# Changing a minibinder against a DUF3304 domain-containing protein

Let's begin with the surface the binder covers. On our target, a DUF3304 domain-containing protein from Oxalobacteraceae, it is made mostly of loops and short stretches of strand. Hydrophobic side chains lie beside acidic ones, a run of small residues leaves backbone within reach, and the far end of the chain contributes arginines.

Here is the target: MKNWNHVTGSEKNGSGLQDRRGMLKFLGLGFLMPLAACNQGEGKPREHIVLNAEMFSYIDRPVFDIFFNGEDLGVMNNYGATGTIVGVRIPFGAQTLSWRLDGPRGMPRNGETVNMKNALVIAPGQIPPHIRYVGIHLYPDDTAEVTFSEGVPERTARGEEILAKRKQVDSK

And here is the starting design, a minibinder of 82 residues: EETFIERAARYAHRRGRKIRLFLPKPDRYDDENNVPFFAISDDALGFYQNGKYYRYDYETGEIEELTEEEAEELAEEAAAAR

Here is the predicted structure of the unmutated complex.
């Protein structure tokens, strides 16, 4: 029978937590709390925001495996969009975004994963109050853009120009 | 040779259940290339195209036009399964 003396040291696991919690206890009594003490958790910058998303593709071929900060946001047809995707988590800081190019057999770059070529950094101060939506816009030059809005996202001016040029070609 | 809908349905059948969706409003997605999903269930993909709601059956590959009421039923079924 292995003795209590041999218990591999799990009891010490909690000492750090215990120490912190003990100190928080005496702080909590306090002094009612200097606004600073009460605000420490609330005043701490949020590490992320959760928004509804809608994606727009301005690319002349379908895209699959759209990953935004590691989250799979699905697929889009050529020049297409998703509907509204609920509850997308966006970390503050540098963003990652990738998509896989699709198309007819033999089309160049079929199956290629595109990593967003441009840097995209999102900071808390860049998000206006009452924002509920992020628009995610994929461009044919392997770049992407995000927009923030209270209502359902709309195409960007750049995106609208691309679509307008497509319509001029198609009308001929 | 395989259409976008067929490829998208394979994606939806295998991996799309984590995507939370709203039922689209008809006048918002009037471009034929805009094919938003509104439901991903065990048996079918619900998608919207050109002002109409559709159901793609994963097993048979058949596409059926839905009424708005049928689309709402499919969306509710899919949401309950998620």
């Amino acid at each position: 029978m292995k003795n209590w003396n041999h218990v591999t040291g799990s009891e010490k696991n909690g000492s750090g937590l215990q120490d912190r919690r003990g100190m928080l206890k005496f702080l909590g009594l306090g002094f009612l709390m200097p606004l600073a003490a009460c605000n420490q958790g609330e005043g701490k910058p949020r590490e992320h925001i959760v928004l509804n998303a809608e994606m727009f593709s301005y690319i002349d071929r379908p895209v699959f495996d759209i990953f935004f900060n590691g989250e799979d946001l699905g697929v889009m047809n050529n020049y297409g969009a998703t509907g509204t995707i609920v509850g997308v988590r966006i970390p503050f800081g540098a963003q990652t975004l990738s998509w896989r190019l699709d198309g007819p057999r033999g089309m160049p770059r079929n199956g290629e994963t595109v990593n967003m070529k441009n840097a995209l950094v999102i900071a808390p101060g860049q998000i206006p109050p009452h924002i509920r939506y992020v628009g995610i816009h994929l461009y044919p030059d392997d770049t992407a853009e995000v927009t923030f809005s209270e209502g359902v996202p709309e195409r960007t001016a750049r995106g609208e120009e691309i679509l307008a040029k497509r319509k001029q070609v198609d009308s001929k | 040779e395989e259409t976008f809908i067929e490829r998208a349905a394979r994606y939806a059948h295998r991996r799309g259940r984590k995507i939370r969706l709203f039922l689209p409003k008809p006048d918002r997605y009037d471009d034929e290339n805009n094919v938003p999903f509104f439901a991903i269930s065990d048996d079918a993909l619900g998608f919207y195209q050109n002002g109409k709601y559709y159901r793609y059956d994963y097993e048979t590959g058949e596409i059926e036009e839905l009424t708005e009421e049928e689309a709402e039923e499919l969306a509710e079924e899919a949401a309950a399964a998620r």

Every structure and binding outcome we discuss is a computational estimate, and none has been measured. We compare each mutant with the best design so far, and the changes are always in the binder.

## Arg28Ser

Arg28, in a binder loop, forms a salt bridge with the target's Glu54, rests against its Val152 and hydrogen-bonds to the backbone of its Pro153. We shorten it to serine.

Computed binding stays about the same, so we keep the starting design. Serine makes no lasting contact, and binder Tyr11 stops packing against target Asp72. Perhaps the arginine's polar bonds only just repay the cost of shedding water.

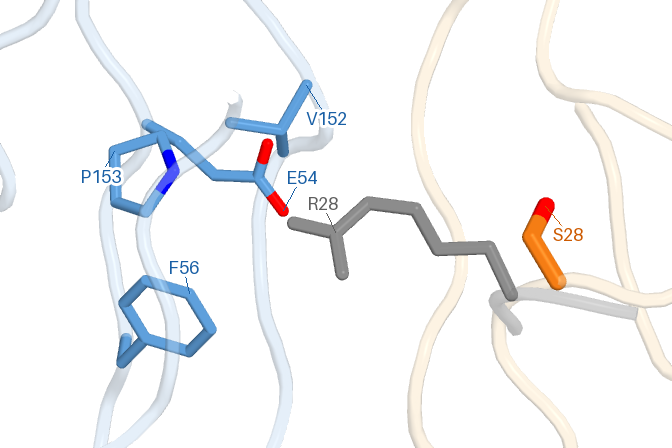
Arg28Ser, with the old side chain in gray, the new one in orange, and target residues Glu54, Phe56, Val152 and Pro153 in blue. These views use one predicted model apiece and draw its polar contacts as dashes; the text follows the consensus of the predictions, so the two can differ.

## Tyr11Met

Now to the binder's first helix, where Tyr11 hydrogen-bonds to target Asp72 and lies against that residue, Gly74 and Val75. Methionine takes its place.

The modelled interface deteriorates, and the tyrosine stays. Methionine touches only target Phe64. It seems that this flexible, nonpolar chain gains too little there to make up for the tyrosine's contacts.

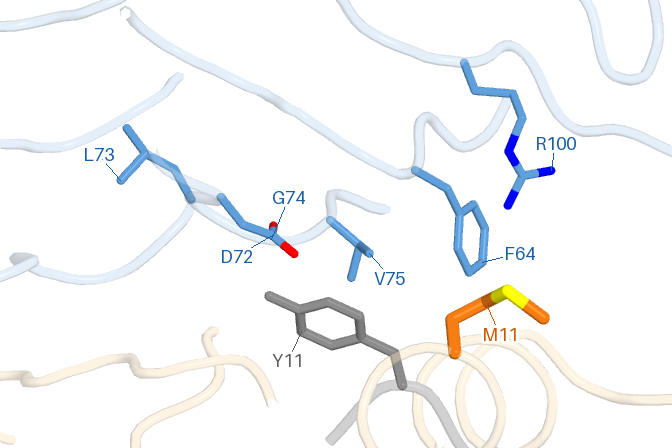
Tyr11Met, with target residues including Phe64, Asp72, Gly74 and Val75.

## Phe4Val

On the same helix, Phe4 nestles among the target's Pro62, Phe64, Val75, Met76 and Asn77. What happens with valine?

This mutant is predicted to bind far worse, and we set it aside. The binder can no longer be placed reliably on the target, so there are no new contacts to describe. Valine is hydrophobic too, but probably too small to span the patch that the ring covers.

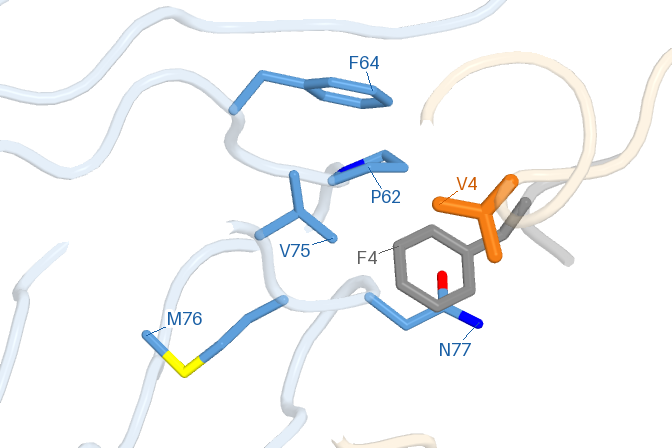
Phe4Val beside the target's Pro62, Phe64, Val75, Met76 and Asn77.

## Phe37Val

We make the same substitution in the binder's first strand, where Phe37 leans on target Val75.

Computed binding goes down, so Phe37 remains. Valine still reaches Val75, and binder Phe22 gains a backbone hydrogen bond with target Thr84, but binder Tyr11 loses its hold on target Asp72 and Gly74. That suggests the larger ring helps position other parts of the interface.

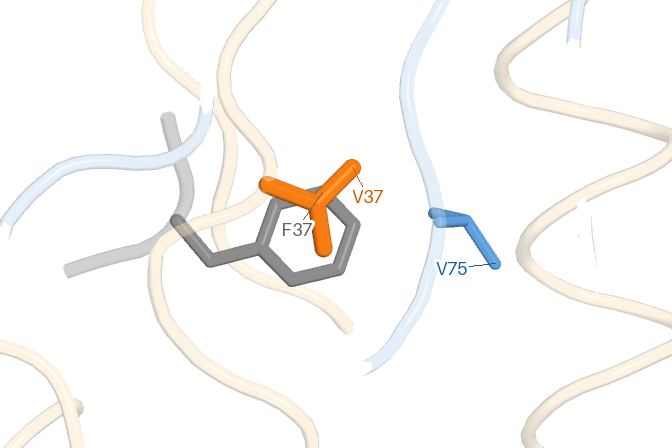
Phe37Val next to target Val75.

## Phe4Glu

Back to Phe4 and its seat among the target's Pro62, Phe64 and Val75 through Asn77. This time it becomes glutamate.

The modelled interface deteriorates sharply, and we drop the mutant. Again, no trustworthy bound arrangement emerges. The likely trouble is that we both remove the ring and bring a charge to a largely nonpolar patch.

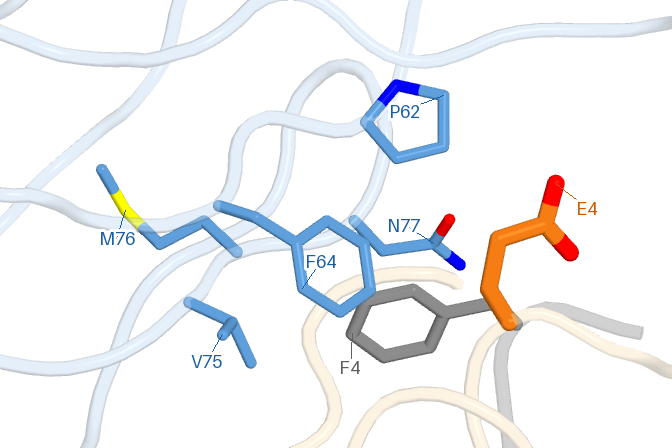
Phe4Glu laid onto the earlier design's pose, with target Pro62, Phe64, Val75, Met76 and Asn77.

## Asn34His

Asn34, in a binder loop, touches target Gly80 and hydrogen-bonds to the backbone of target Ala81. We swap in histidine.

Predicted binding is essentially unchanged, and we don't carry this forward. Histidine sits against Ala81 and hydrogen-bonds to target Arg155. Nearby, binder Asn33 bonds to the backbone of target Asn78, and binder Pro36 meets target Gly83. Apparently the new contacts are worth about as much as the old.

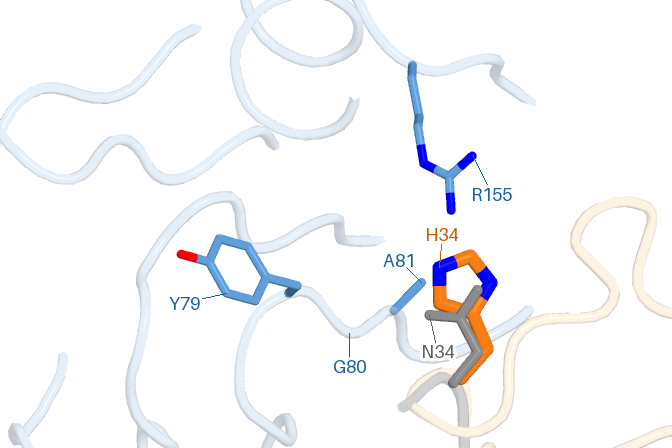
Asn34His with the target's Tyr79, Gly80, Ala81 and Arg155.

## Arg28His

Now histidine replaces binder Arg28, the loop residue that engages target Glu54, Val152 and Pro153.

The mutant is predicted to bind about equally well, so the starting design stands. Histidine only grazes Val152 and Pro153. Binder Ile19 picks up target Leu73 and binder Phe22 bonds to the backbone of target Thr84, while binder Tyr11 loses its packing against target Asp72. Together with the serine mutant, this suggests that the salt bridge is dispensable.

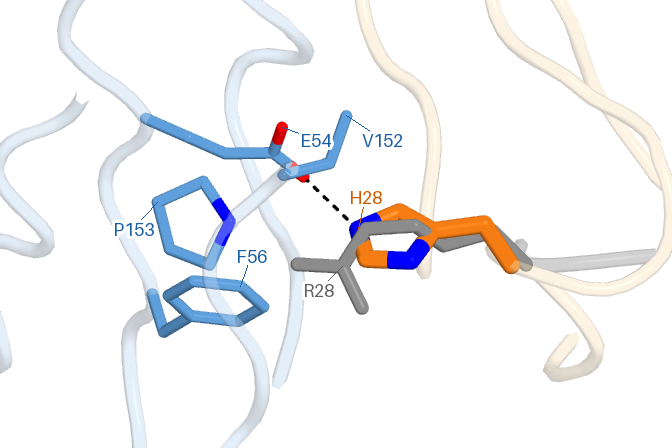
Arg28His, with the old binder laid onto the new pose, near target Glu54, Phe56, Val152 and Pro153.

## Tyr11Glu

Recall that binder Tyr11 covers target Asp72, Gly74 and Val75, with a hydrogen bond to the aspartate. Suppose we make it glutamate.

Computed binding holds roughly level, and we keep the tyrosine. Glutamate touches target Phe64 and comes close to the like charge of target Asp65, while the backbone bond between binder Phe22 and target Thr84 appears again. These contacts don't explain why glutamate is tolerated when methionine is not.

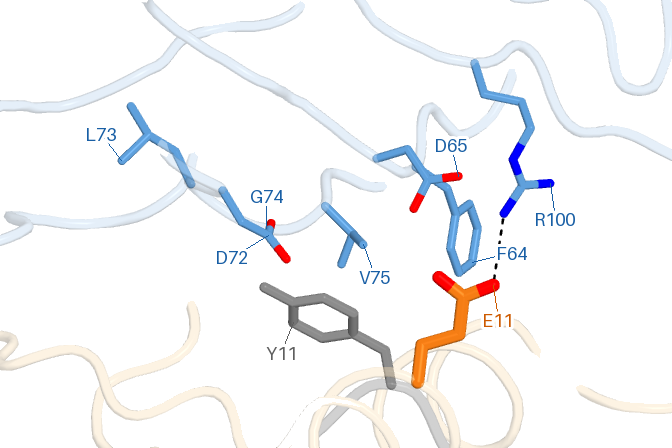
Tyr11Glu, with target residues including Phe64, Asp65, Asp72 and Val75.

## Tyr11Gln and Asn33Arg

Here two changes come together. Tyr11, over target Asp72, Gly74 and Val75, becomes glutamine. Asn33, a binder loop residue touching target Asn78, becomes arginine.

The pair is predicted to bind worse, and neither change is kept. Glutamine hydrogen-bonds to target Arg100. The new arginine makes a backbone hydrogen bond to target Asn77 and a salt bridge with target Asp170, but also presses against the positively charged target Arg166. Binder Asn34 loses target Gly80, while binder Phe22 gains its bond to target Thr84. Charge repulsion or the missing ring could be responsible, and we can't separate them.

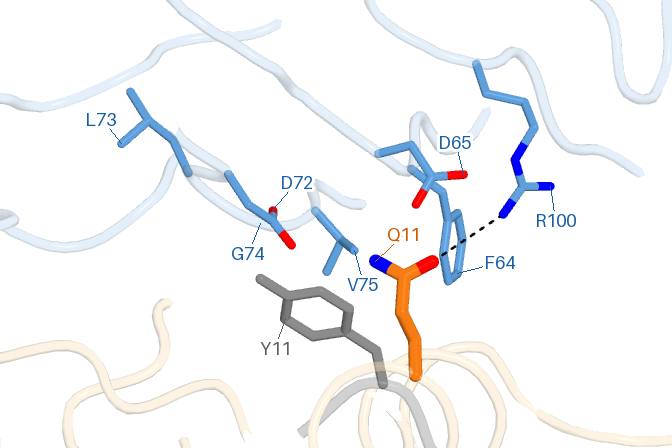
Tyr11Gln, with target residues including Asp72, Gly74, Val75 and Arg100.

## Glu1Asn

Glu1, at the very start of the binder, has no stable contact with the target. It becomes asparagine.

The modelled interface is much as before, and we leave this change behind. Asparagine finds no partner either, presumably because this end of the chain lies too far away.

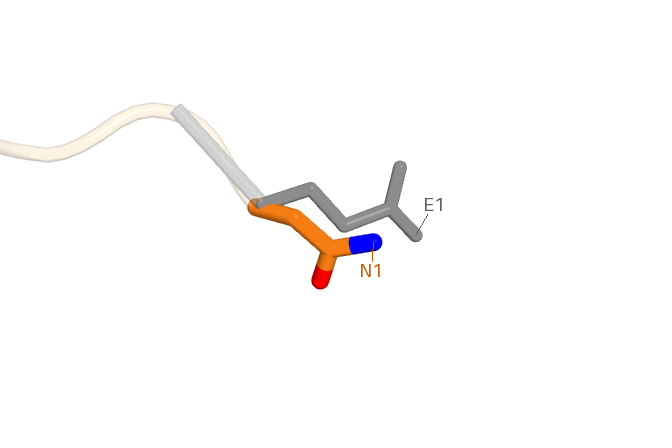
Glu1Asn, with the old binder laid onto the new pose and no target residue close enough to draw.

## Asn34Asp

We return to binder Asn34, against target Gly80 and the backbone of Ala81. Aspartate has nearly the same shape and carries a negative charge.

Computed binding goes up, and this becomes the best design so far. Aspartate keeps the hydrogen bond to Ala81 and forms a salt bridge with target Arg155. The backbone bond from binder Phe22 to target Thr84 appears too, but we have seen that in mutants with no predicted gain. Since histidine's hydrogen bond to Arg155 brings no net benefit, charge pairing is the likelier reason.

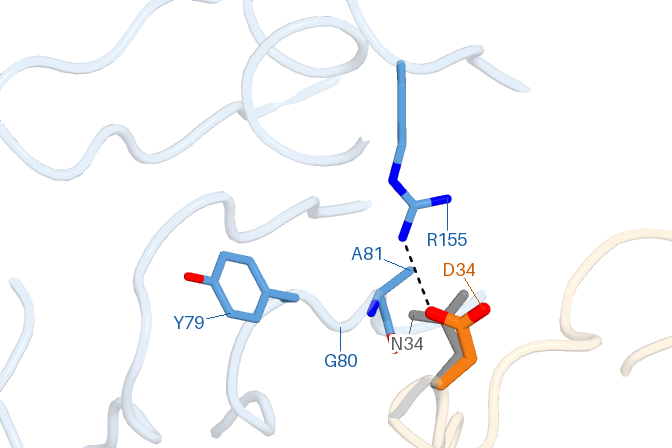
Asn34Asp with the target's Tyr79, Gly80, Ala81 and Arg155.

## Ala12Tyr and Pro36Thr

With Asp34 in place, we change two more binder residues. Ala12, in the first helix, has no lasting target contact and becomes tyrosine. Pro36, in the first strand, just brushes target Ala81, Thr82 and Gly83, and becomes threonine.

The modelled interface improves, and both changes go forward. Tyrosine lies over target Gly74 and Val75 and hydrogen-bonds to the valine's backbone, while threonine settles against Thr82 and Gly83. Each plausibly fills space that was underused, though we can't say which deserves the credit.

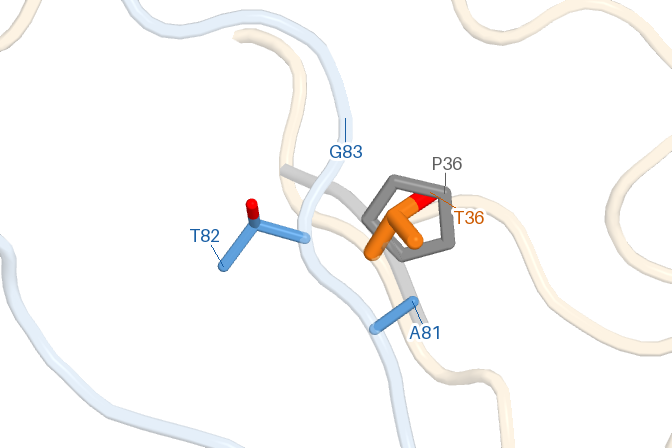
Pro36Thr alongside target Ala81, Thr82 and Gly83.

## Phe22Ala

In the best design so far, the binder's loop residue Phe22 rests on target Thr84 and Val86 and shares a backbone hydrogen bond with Thr84. We trim it to alanine.

This mutant is predicted to bind better, so we adopt it. Alanine gives up Val86 but keeps both the packing and the bond with Thr84, and binder Asn33 gains a backbone hydrogen bond to target Asn77. Backbone pairing needs no ring, and a smaller side chain may let the loop settle more comfortably.

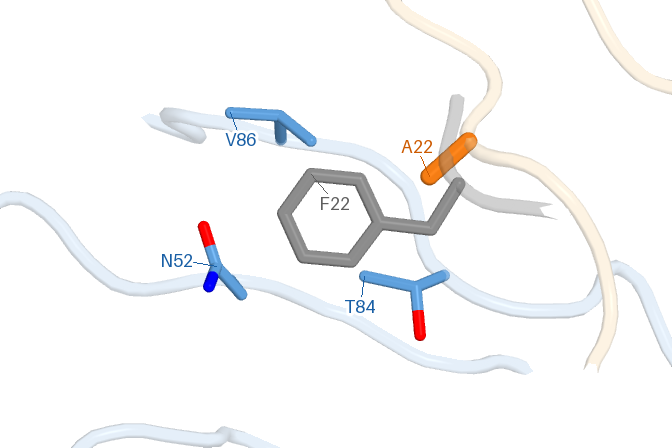
Phe22Ala near the target's Asn52, Thr84 and Val86.

## Phe4His and Arg7His

Two residues of the binder's first helix now become histidine. Phe4 contacts target Pro62, Phe64 and Val75 through Asn77. Arg7 lies along target Phe64 and forms a salt bridge with target Asp102.

Computed binding goes down steeply, and we keep neither change. His4 reaches only Met76 and Asn77. His7 retains Phe64 but has a hydrogen bond to Asp102 in place of the salt bridge. Elsewhere, the binder's Tyr11, Ile19 and Tyr29 lose links to the target's Asp65, Leu73 and Glu54, respectively. Reduced hydrophobic cover and the lost charge pair may both contribute.

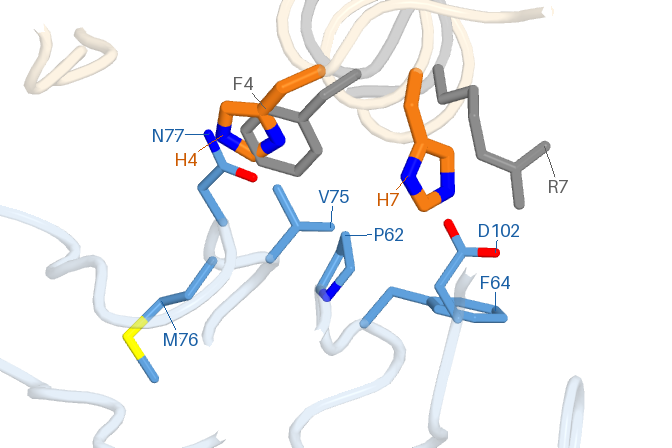
Phe4His and Arg7His, with target Pro62, Phe64, Val75, Met76, Asn77 and Asp102.

## Arg7Asn and Tyr12Val

Staying on that helix, we turn Arg7, the partner of target Phe64 and Asp102, into asparagine. Tyr12, which covers target Gly74 and Val75 and bonds to the latter's backbone, becomes valine.

The result is predicted to bind far worse, and we discard it. Its position on the target is too uncertain for us to read contacts. Both side chains are shorter and less suited to a helix, so either could plausibly loosen this part of the interface.

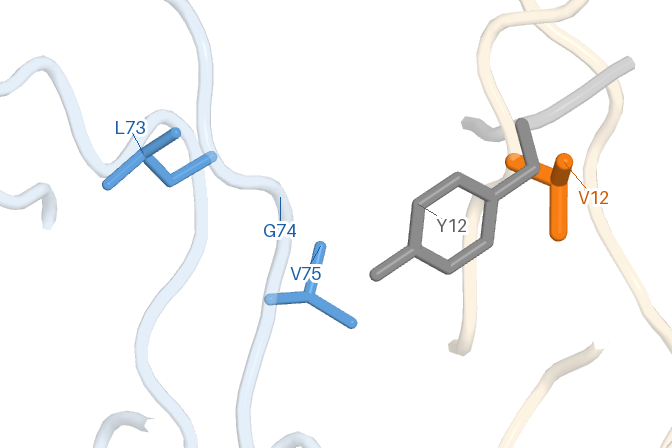
Tyr12Val laid onto the earlier design's pose, with target Leu73, Gly74 and Val75.

## Arg20Val

Arg20, in a binder loop, lies against target Val86, and their backbones share a hydrogen bond. We replace it with valine.

The modelled interface deteriorates, so arginine stays. Valine preserves both the backbone bond and the packing, which leaves the decline unexplained by the contacts.

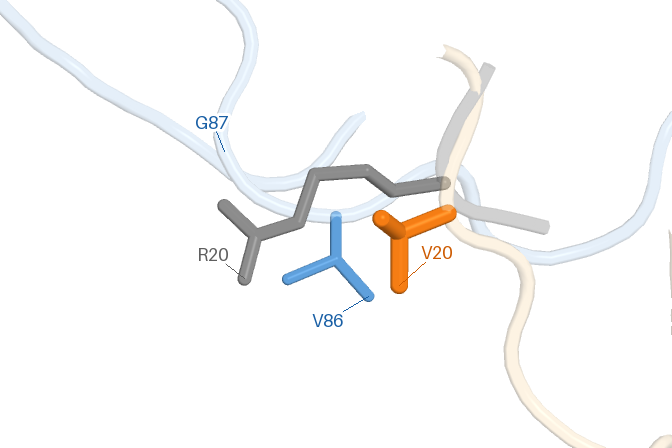
Arg20Val beside target Val86 and Gly87.

## Ala12Tyr, Phe22Ala, Asn34Asp and Pro36Thr together

The best design overall carries these four changes. It is predicted to bind far better than the start, and its interface is modelled with confidence.

Its sequence is: EETFIERAARYYHRRGRKIRLALPKPDRYDDENDVTFFAISDDALGFYQNGKYYRYDYETGEIEELTEEEAEELAEEAAAAR

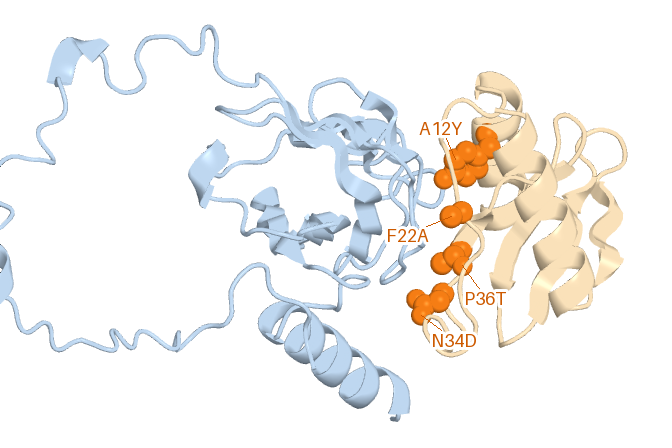
The whole final complex, with the target in pale blue, the binder in pale orange, and side chains that differ from the start as orange spheres.

So what does this target want from a binder? The predictions favor aromatic cover over the target patch around Phe64, Gly74 and Val75. Binder Phe4 is the clearest case, supported by Phe37 and, less strictly, Tyr11. They also favor Tyr12 and Thr36, introduced only as a pair. Binder Arg7 and Arg15 meet the acidic residues around that patch, target Asp102, Asp65 and Asp72, though neither arginine is tested alone.

In the binder's loops, the predictions favor aspartate at position 34, facing target Arg155, and backbone pairing with target Thr84 and Val86, using a small alanine at position 22 and arginine over valine at position 20. Binder positions 1 and 28 tolerate the changes tried.

To preserve computed binding, avoid a small or acidic side chain at binder position 4, valine at 20 or 37, and methionine at 11, and be wary of replacing Arg7 together with either Phe4 or Tyr12.